Student: The target is a virion structural protein from an unclassified Caudoviricetes virus, possibly just one domain of it: MSETLSVKRYIQASEIDDTLSDYIGRTFIVKRNGITTAVTLDKVKTNKIYLKRMGDRQDGFSLPRAEFGKYYQLAP

The starting minibinder is: GLSKKDAKQVKKIAKAMLKAKGEGLPPSVFMEIHDFLLDLRKKERKKAIKELKKILRKRSKNKKKLAAYEDVLDGFQYDYQ

Tutor: Every structure and binding outcome here is a prediction, with no measured affinity behind it.

Student: How does the binder mutant L38→R stack up against the starting design?

Tutor: Far behind it in predicted binding. In helix 2, L38 rests against target F61 and makes backbone hydrogen bonds to target R53 and R57. With arginine, no reliable bound structure emerges. A positive charge probably suits neither the aromatic ring nor the nearby arginines. The starting design remains our template, the best so far.

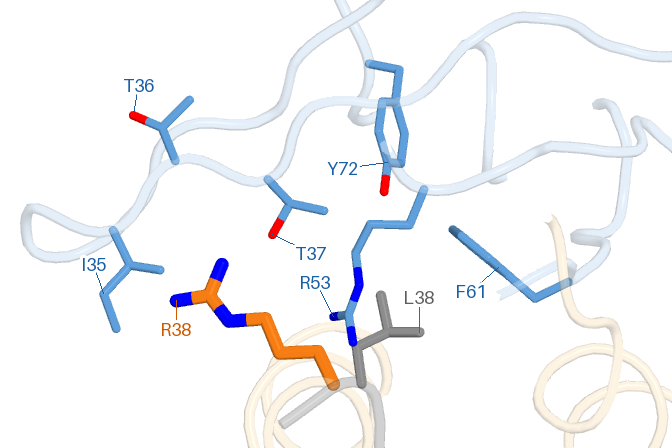
L38→R laid onto the earlier pose near target R53 and F61, with the old side chain gray, the new one orange and target residues blue. Only one of the repeated predictions is pictured each time, with dashes for its possible hydrogen bonds; the text follows the consensus of the predictions, so the two can differ.

Student: Does F30→L improve the fit with the target?

Tutor: No, predicted binding worsens. F30, also in helix 2, lies against target L63, E67 and Y71. Leucine keeps only E67, and binder M31 loses target V30. The smaller side chain seems unable to span this patch.

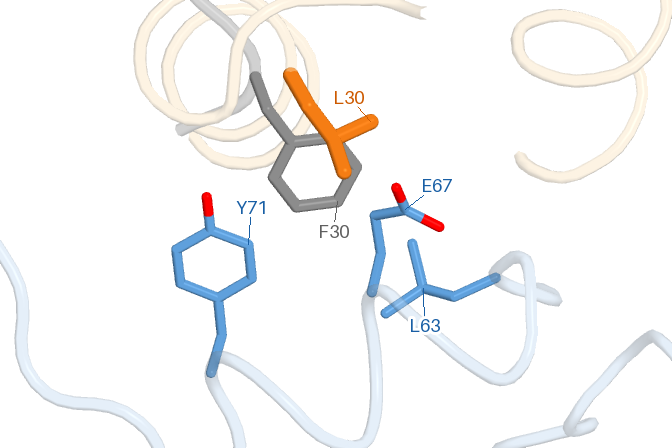
F30→L with target L63, E67 and Y71.

Student: What is the verdict on S28→Q, L38→W and Y78→W together?

Tutor: Detrimental, as modelled. Tryptophan at 38 keeps target F61 and adds packing against T37, V39 and R53, but drops the backbone bond to R57. Binder H34 also loses its packing on target T37 and Y72, perhaps through crowding. Q28 gives up a faint touch on target R32, and W78 only grazes target G60, where tyrosine packed. No single mutation can be blamed.

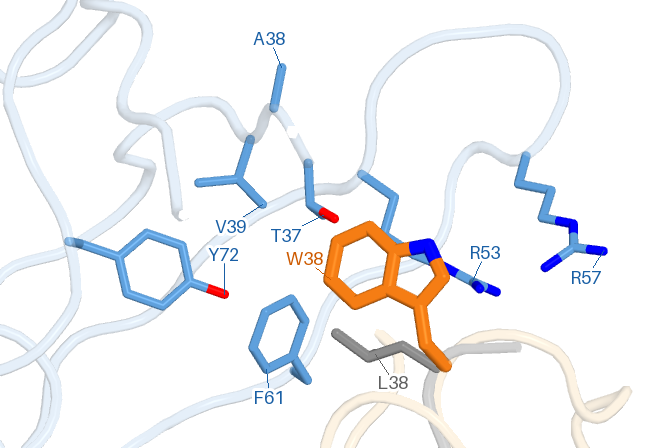
L38→W among target T37, V39, R53, R57 and F61.

Student: Is binding lost with S28→E?

Tutor: No, it is predicted to improve, and this becomes the template. Serine and glutamate both just brush target R32 from helix 2, and binder Y78 loses target G60, so the contacts don't explain the gain. Attraction between the new negative charge and the arginine is a plausible reason.

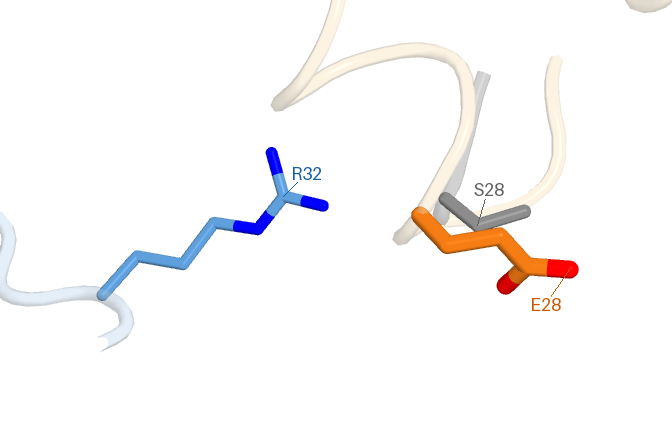
S28→E beside target R32.

Student: How does the mutant with D35→F, Y69→F and V72→I compare with the template?

Tutor: Roughly level in predicted binding, so the template stays. D35 hardly reaches target T37, whereas phenylalanine spreads over V30, K31, R32, I35 and T37. In helix 4, position 69 has no lasting target contact either way, and 72 stays on target P64. Binder F30 loses target E67. A broader contact need not bring a net gain.

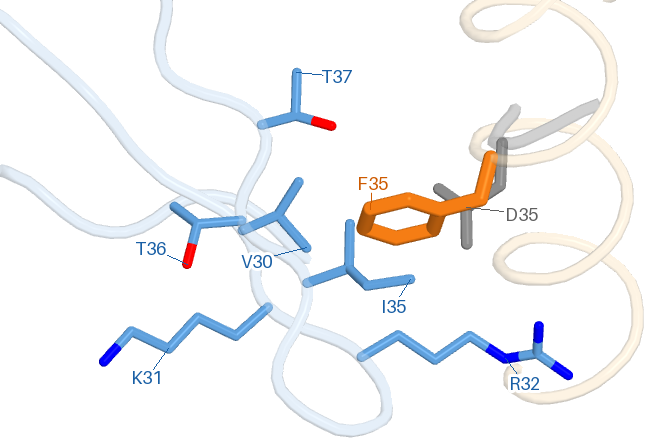
D35→F with target V30, K31, R32, I35 and T37.

Student: Do H34→F, L38→Q and Y78→K improve complementarity?

Tutor: No, predicted binding worsens sharply, with no dependable pose. In the template, H34 packs against target T37 and Y72 and hydrogen-bonds to the latter, L38 meets target F61, and Y78 lies on target D59. Phenylalanine cannot make that hydrogen bond, and glutamine puts a polar group where leucine was. Either could matter, as could the lysine.

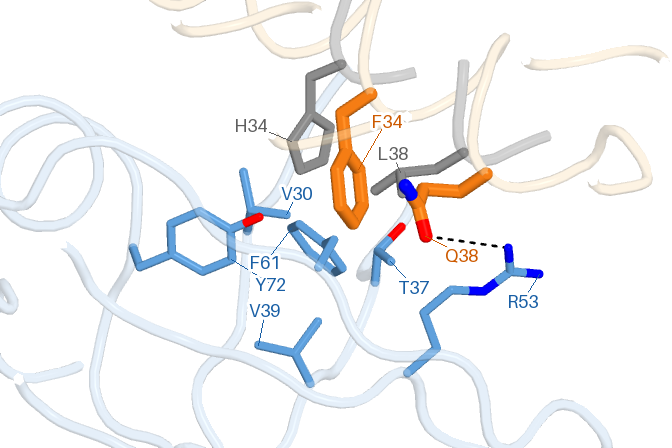
H34→F and L38→Q near target T37, R53, F61 and Y72.

Student: And the verdict on V72→I alone?

Tutor: Neutral in the predictions, so it isn't kept. Both side chains sit on target P64, which seems to accept either branched hydrophobic residue. Binder K42 gains target D59 and binder Y80 gains target K52, without clear benefit.

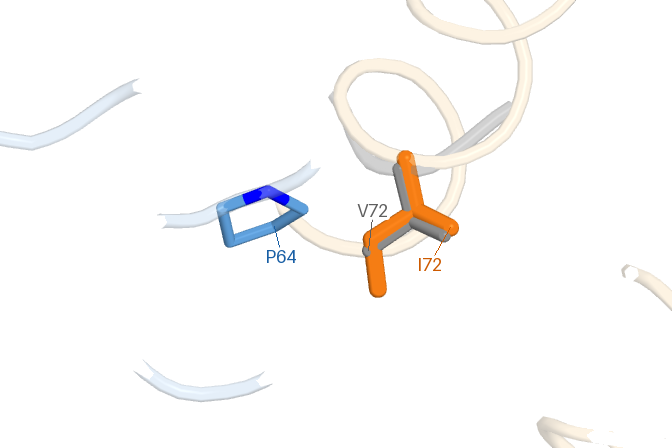
V72→I against target P64.

Student: Is binding lost with L25→T, E32→M and Y80→W?

Tutor: Yes, predicted binding declines. Loop residue L25 only skims target K70 and Y71, while T25 gains a backbone hydrogen bond to Y71. M32 loses glutamate's slight contact with target R32. Near the binder's end, Y80 hydrogen-bonds to target D42 and packs against Y50, G60 and F61, but tryptophan touches just K52 and G60. The lost acid or the lost hydroxyl could contribute.

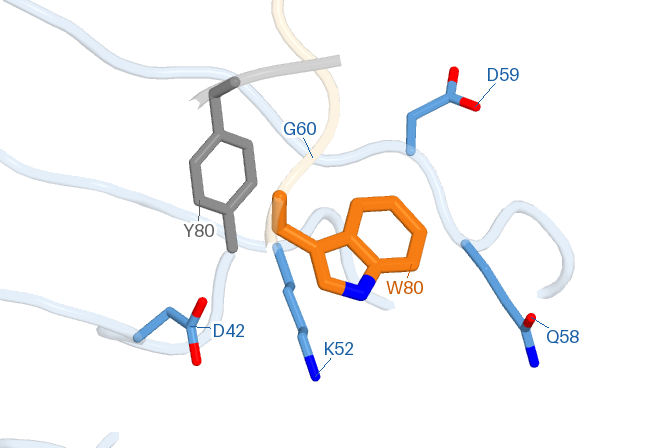
Y80→W near target D42, K52 and G60, with the old binder laid onto the new pose.

Student: How does F76→W stack up against the template?

Tutor: Behind it, by prediction. Both rings reach from helix 4 to target F61 and L63, so the contacts offer no explanation. The larger ring may fit this hydrophobic spot less comfortably.

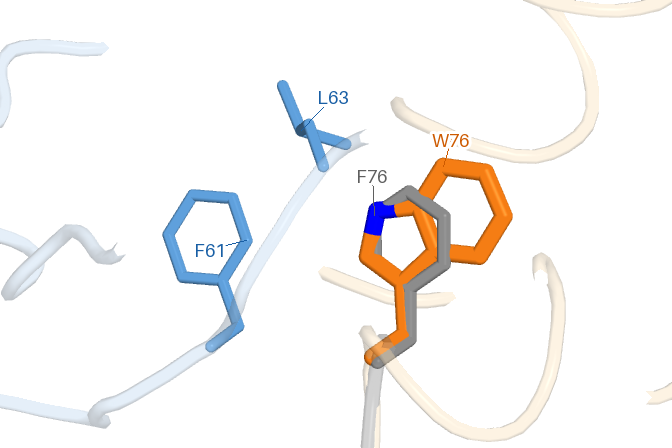
F76→W against target F61 and L63.

Student: Do P27→D, V72→I and F76→Y improve the fit?

Tutor: Yes, predicted binding improves, and all three enter the template. Proline, early in helix 2, simply packs against target Y71. Aspartate keeps that contact and adds a hydrogen bond to Y71 and a salt bridge to target K70. I72 stays on target P64, and Y76 on target F61 and L63. Elsewhere, binder Y78 and Y80 gain target G60 and K52 respectively, while binder F30 loses target L63. V72→I was neutral alone and D27's bonds are suggestive, but the credit belongs to the set.

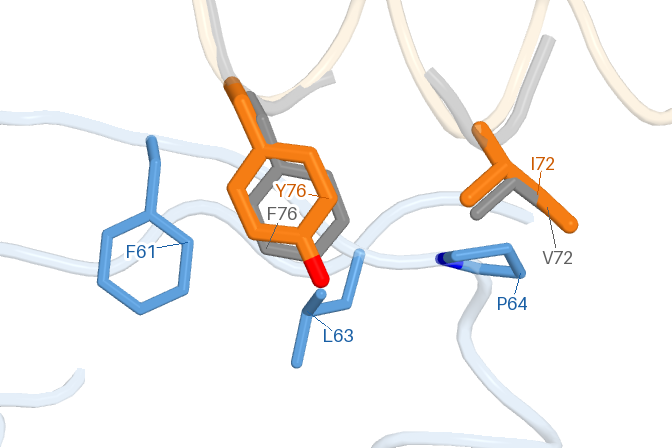
F76→Y and V72→I with target F61, L63 and P64.

Student: What is the verdict on I49→V?

Tutor: Computed to be detrimental, although neither side chain in helix 3 makes steady contact with the target. Binder M31 loses target Y71, while binder F30 regains target L63. Removing a methyl group may disturb the binder's own packing, but that is a guess.

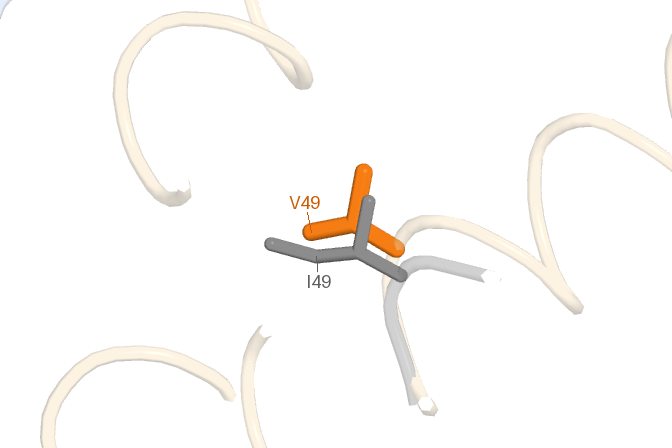
I49→V, with no target residue close enough to draw.

Student: Is binding lost with A20→V?

Tutor: No, it is predicted to hold about steady. This loop position stays clear of the target with either residue, which probably explains the tolerance. The template keeps alanine.

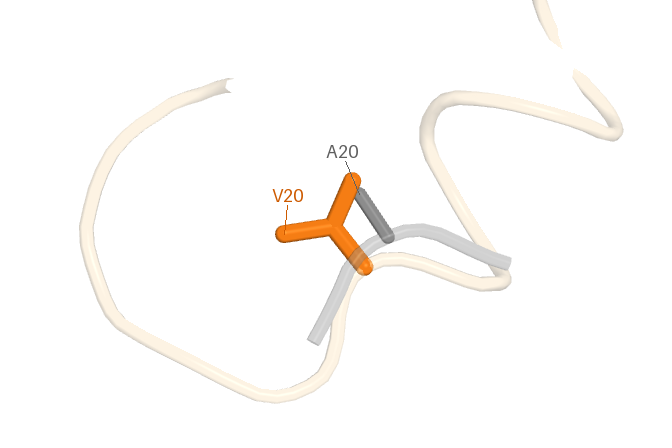
A20→V, with no target residue near enough to show.

Student: How does Y76→L compare with the template?

Tutor: Its predicted binding falls behind. Leucine still meets target F61 and L63. Binder Y78 loses target G60, while binder D35 gains a salt bridge to target R32 and binder Y80 gains target Y50. Since tryptophan also did worse, I infer that position 76 prefers a single aromatic ring.

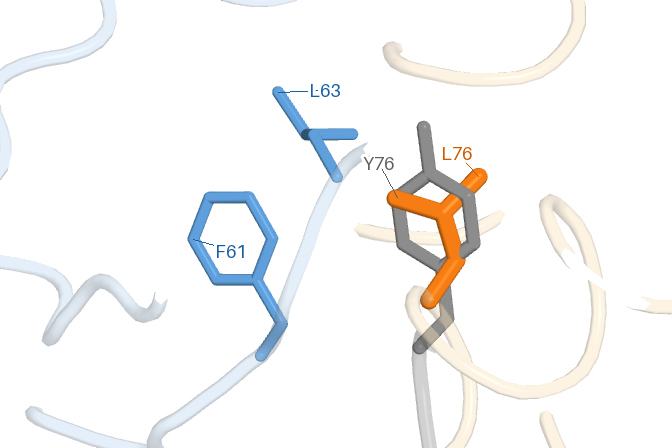
Y76→L against target F61 and L63.

Student: Do F30→M, M31→F and D71→N improve complementarity?

Tutor: No, modelled binding becomes much worse. M30 keeps target E67 and Y71, and F31 keeps target V30, R32 and Y71. In helix 4, however, N71 barely reaches target K48, losing aspartate's salt bridge and backbone hydrogen bond. Binder D39 and L40 also lose their backbone bonds to target R57. The missing charge is a suspect, but the swaps in helix 2 may matter too.

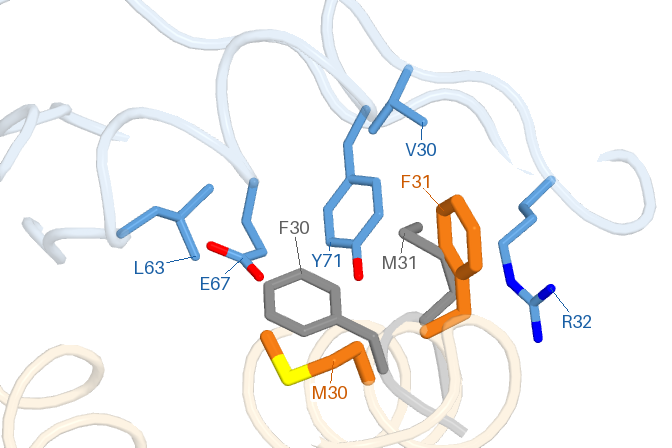
M31→F and F30→M with target V30, R32, L63, E67 and Y71.

Student: Your verdict on Y80→Q?

Tutor: Neutral, as predicted, and not carried forward. Tyrosine hydrogen-bonds to target D42 and packs against D42, K52 and G60, while glutamine merely brushes G60. Those contacts appear dispensable, which weakens the lost hydroxyl as an explanation for the mutant containing Y80→W.

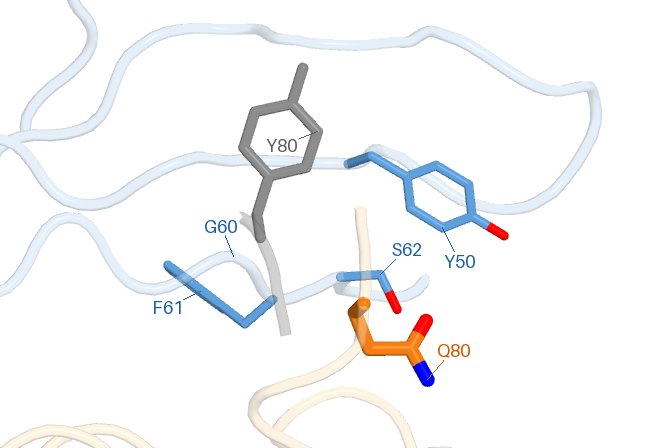
Y80→Q near target Y50, G60, F61 and S62, with the old binder laid onto the new pose.

Student: Is binding lost with D27→F?

Tutor: Yes, predicted binding declines steeply. The salt bridge to target K70 and hydrogen bond to Y71 disappear, and the ring lies against target V30, R32 and Y71. The binder shifts, gaining some contacts but separating its F30 from target E67, M31 from target Y71, and L40 from target R57. Both the lost charge and the added bulk probably hurt, since the smaller proline was tolerated.

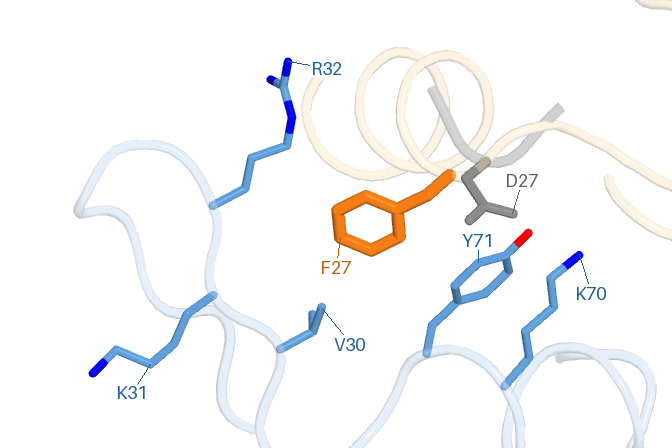
D27→F among target V30, R32, K70 and Y71.

Student: How does F30→H stack up?

Tutor: Behind the template in the predictions. Histidine still touches target E67 and Y71, but binder D27 loses its hydrogen bond to Y71 and sits near E67, a like charge. Binder M31 loses target V30, and binder D71 its backbone bond to target K48. A new salt bridge from binder D35 to target R32 doesn't compensate. Taken with leucine, this suggests position 30 needs a sizeable nonpolar ring.

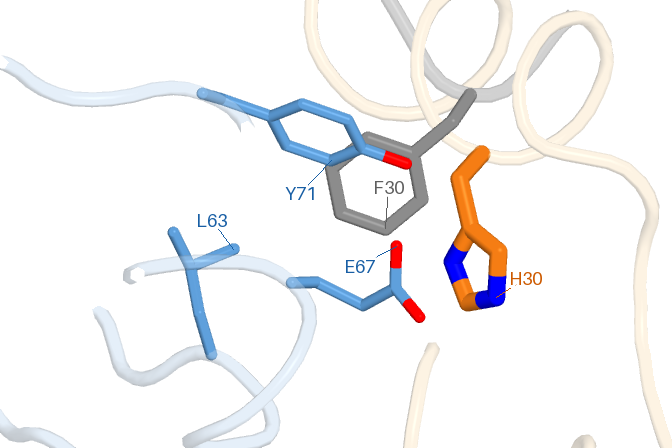
F30→H with target L63, E67 and Y71.

Student: Do L38→V, L40→F and Y76→V improve the fit?

Tutor: No, predicted binding is far worse, and no trustworthy complex forms. In the template, L38 and Y76 both pack against target F61, and the backbones of L38 and loop residue L40 bond to target R57. Two short valines might leave F61 poorly covered, though the mutations cannot be separated.

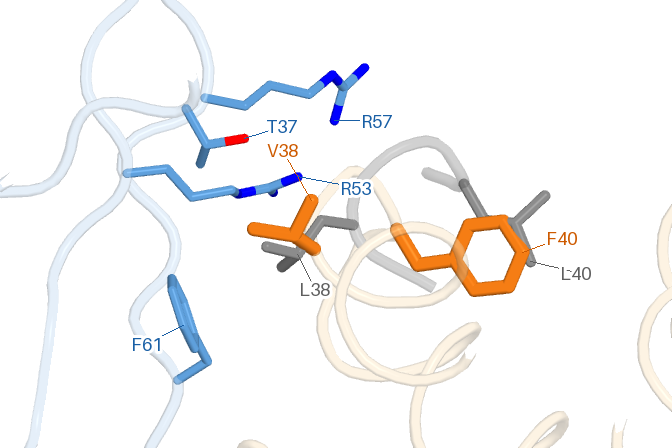
L38→V and L40→F near target T37, R53, R57 and F61.

Student: What is the verdict on D35→Q?

Tutor: Detrimental in the model. Both residues lie against target I35, and binder F30 and H34 even gain target L63 and F61 respectively, so the contacts don't account for it. Losing a charge near target R32 might matter, but the mutant containing D35→F held level, so the acid seems replaceable in some settings.

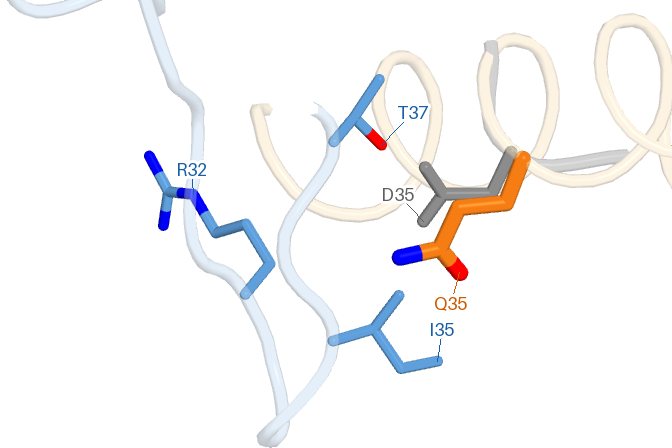
D35→Q with target R32, I35 and T37.

Student: Which design is best overall?

Tutor: The one carrying P27→D, S28→E, V72→I and F76→Y, predicted to bind far better than the start, with a confidently modelled interface: GLSKKDAKQVKKIAKAMLKAKGEGLPDEVFMEIHDFLLDLRKKERKKAIKELKKILRKRSKNKKKLAAYEDILDGYQYDYQ

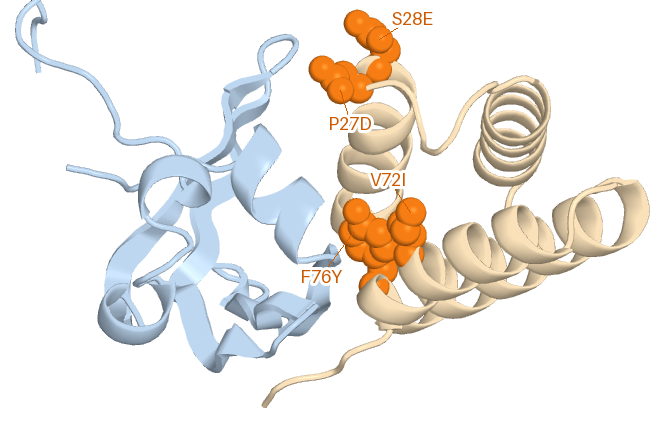
The final complex, with the target pale blue, the binder pale orange and side chains that differ from the start as orange spheres.

Student: So what does this target want from a binder?

Tutor: The predictions favor hydrophobic contacts from helices 2 and 4, flanked by acids. They favor leucine at 38 and tyrosine or phenylalanine at 76 against target F61, and phenylalanine at 30 against target E67 and Y71. Either valine or isoleucine at 72 suits target P64.

In the final model, binder D27, E28 and D71 form salt bridges with target K70, R32 and K48 respectively. Binder M31 covers target V30, R32 and Y71, H34 bonds to target Y72, and the backbone at 38 to 40 holds target R57. The evidence for M31, H34 and D71 is weaker, because they were changed only in combinations.

The predictions argue against arginine at 38, a bulky ring at 27, leucine or histidine at 30, tryptophan or leucine at 76, glutamine at 35 and valine at 49. Positions 20 and 80 look more forgiving.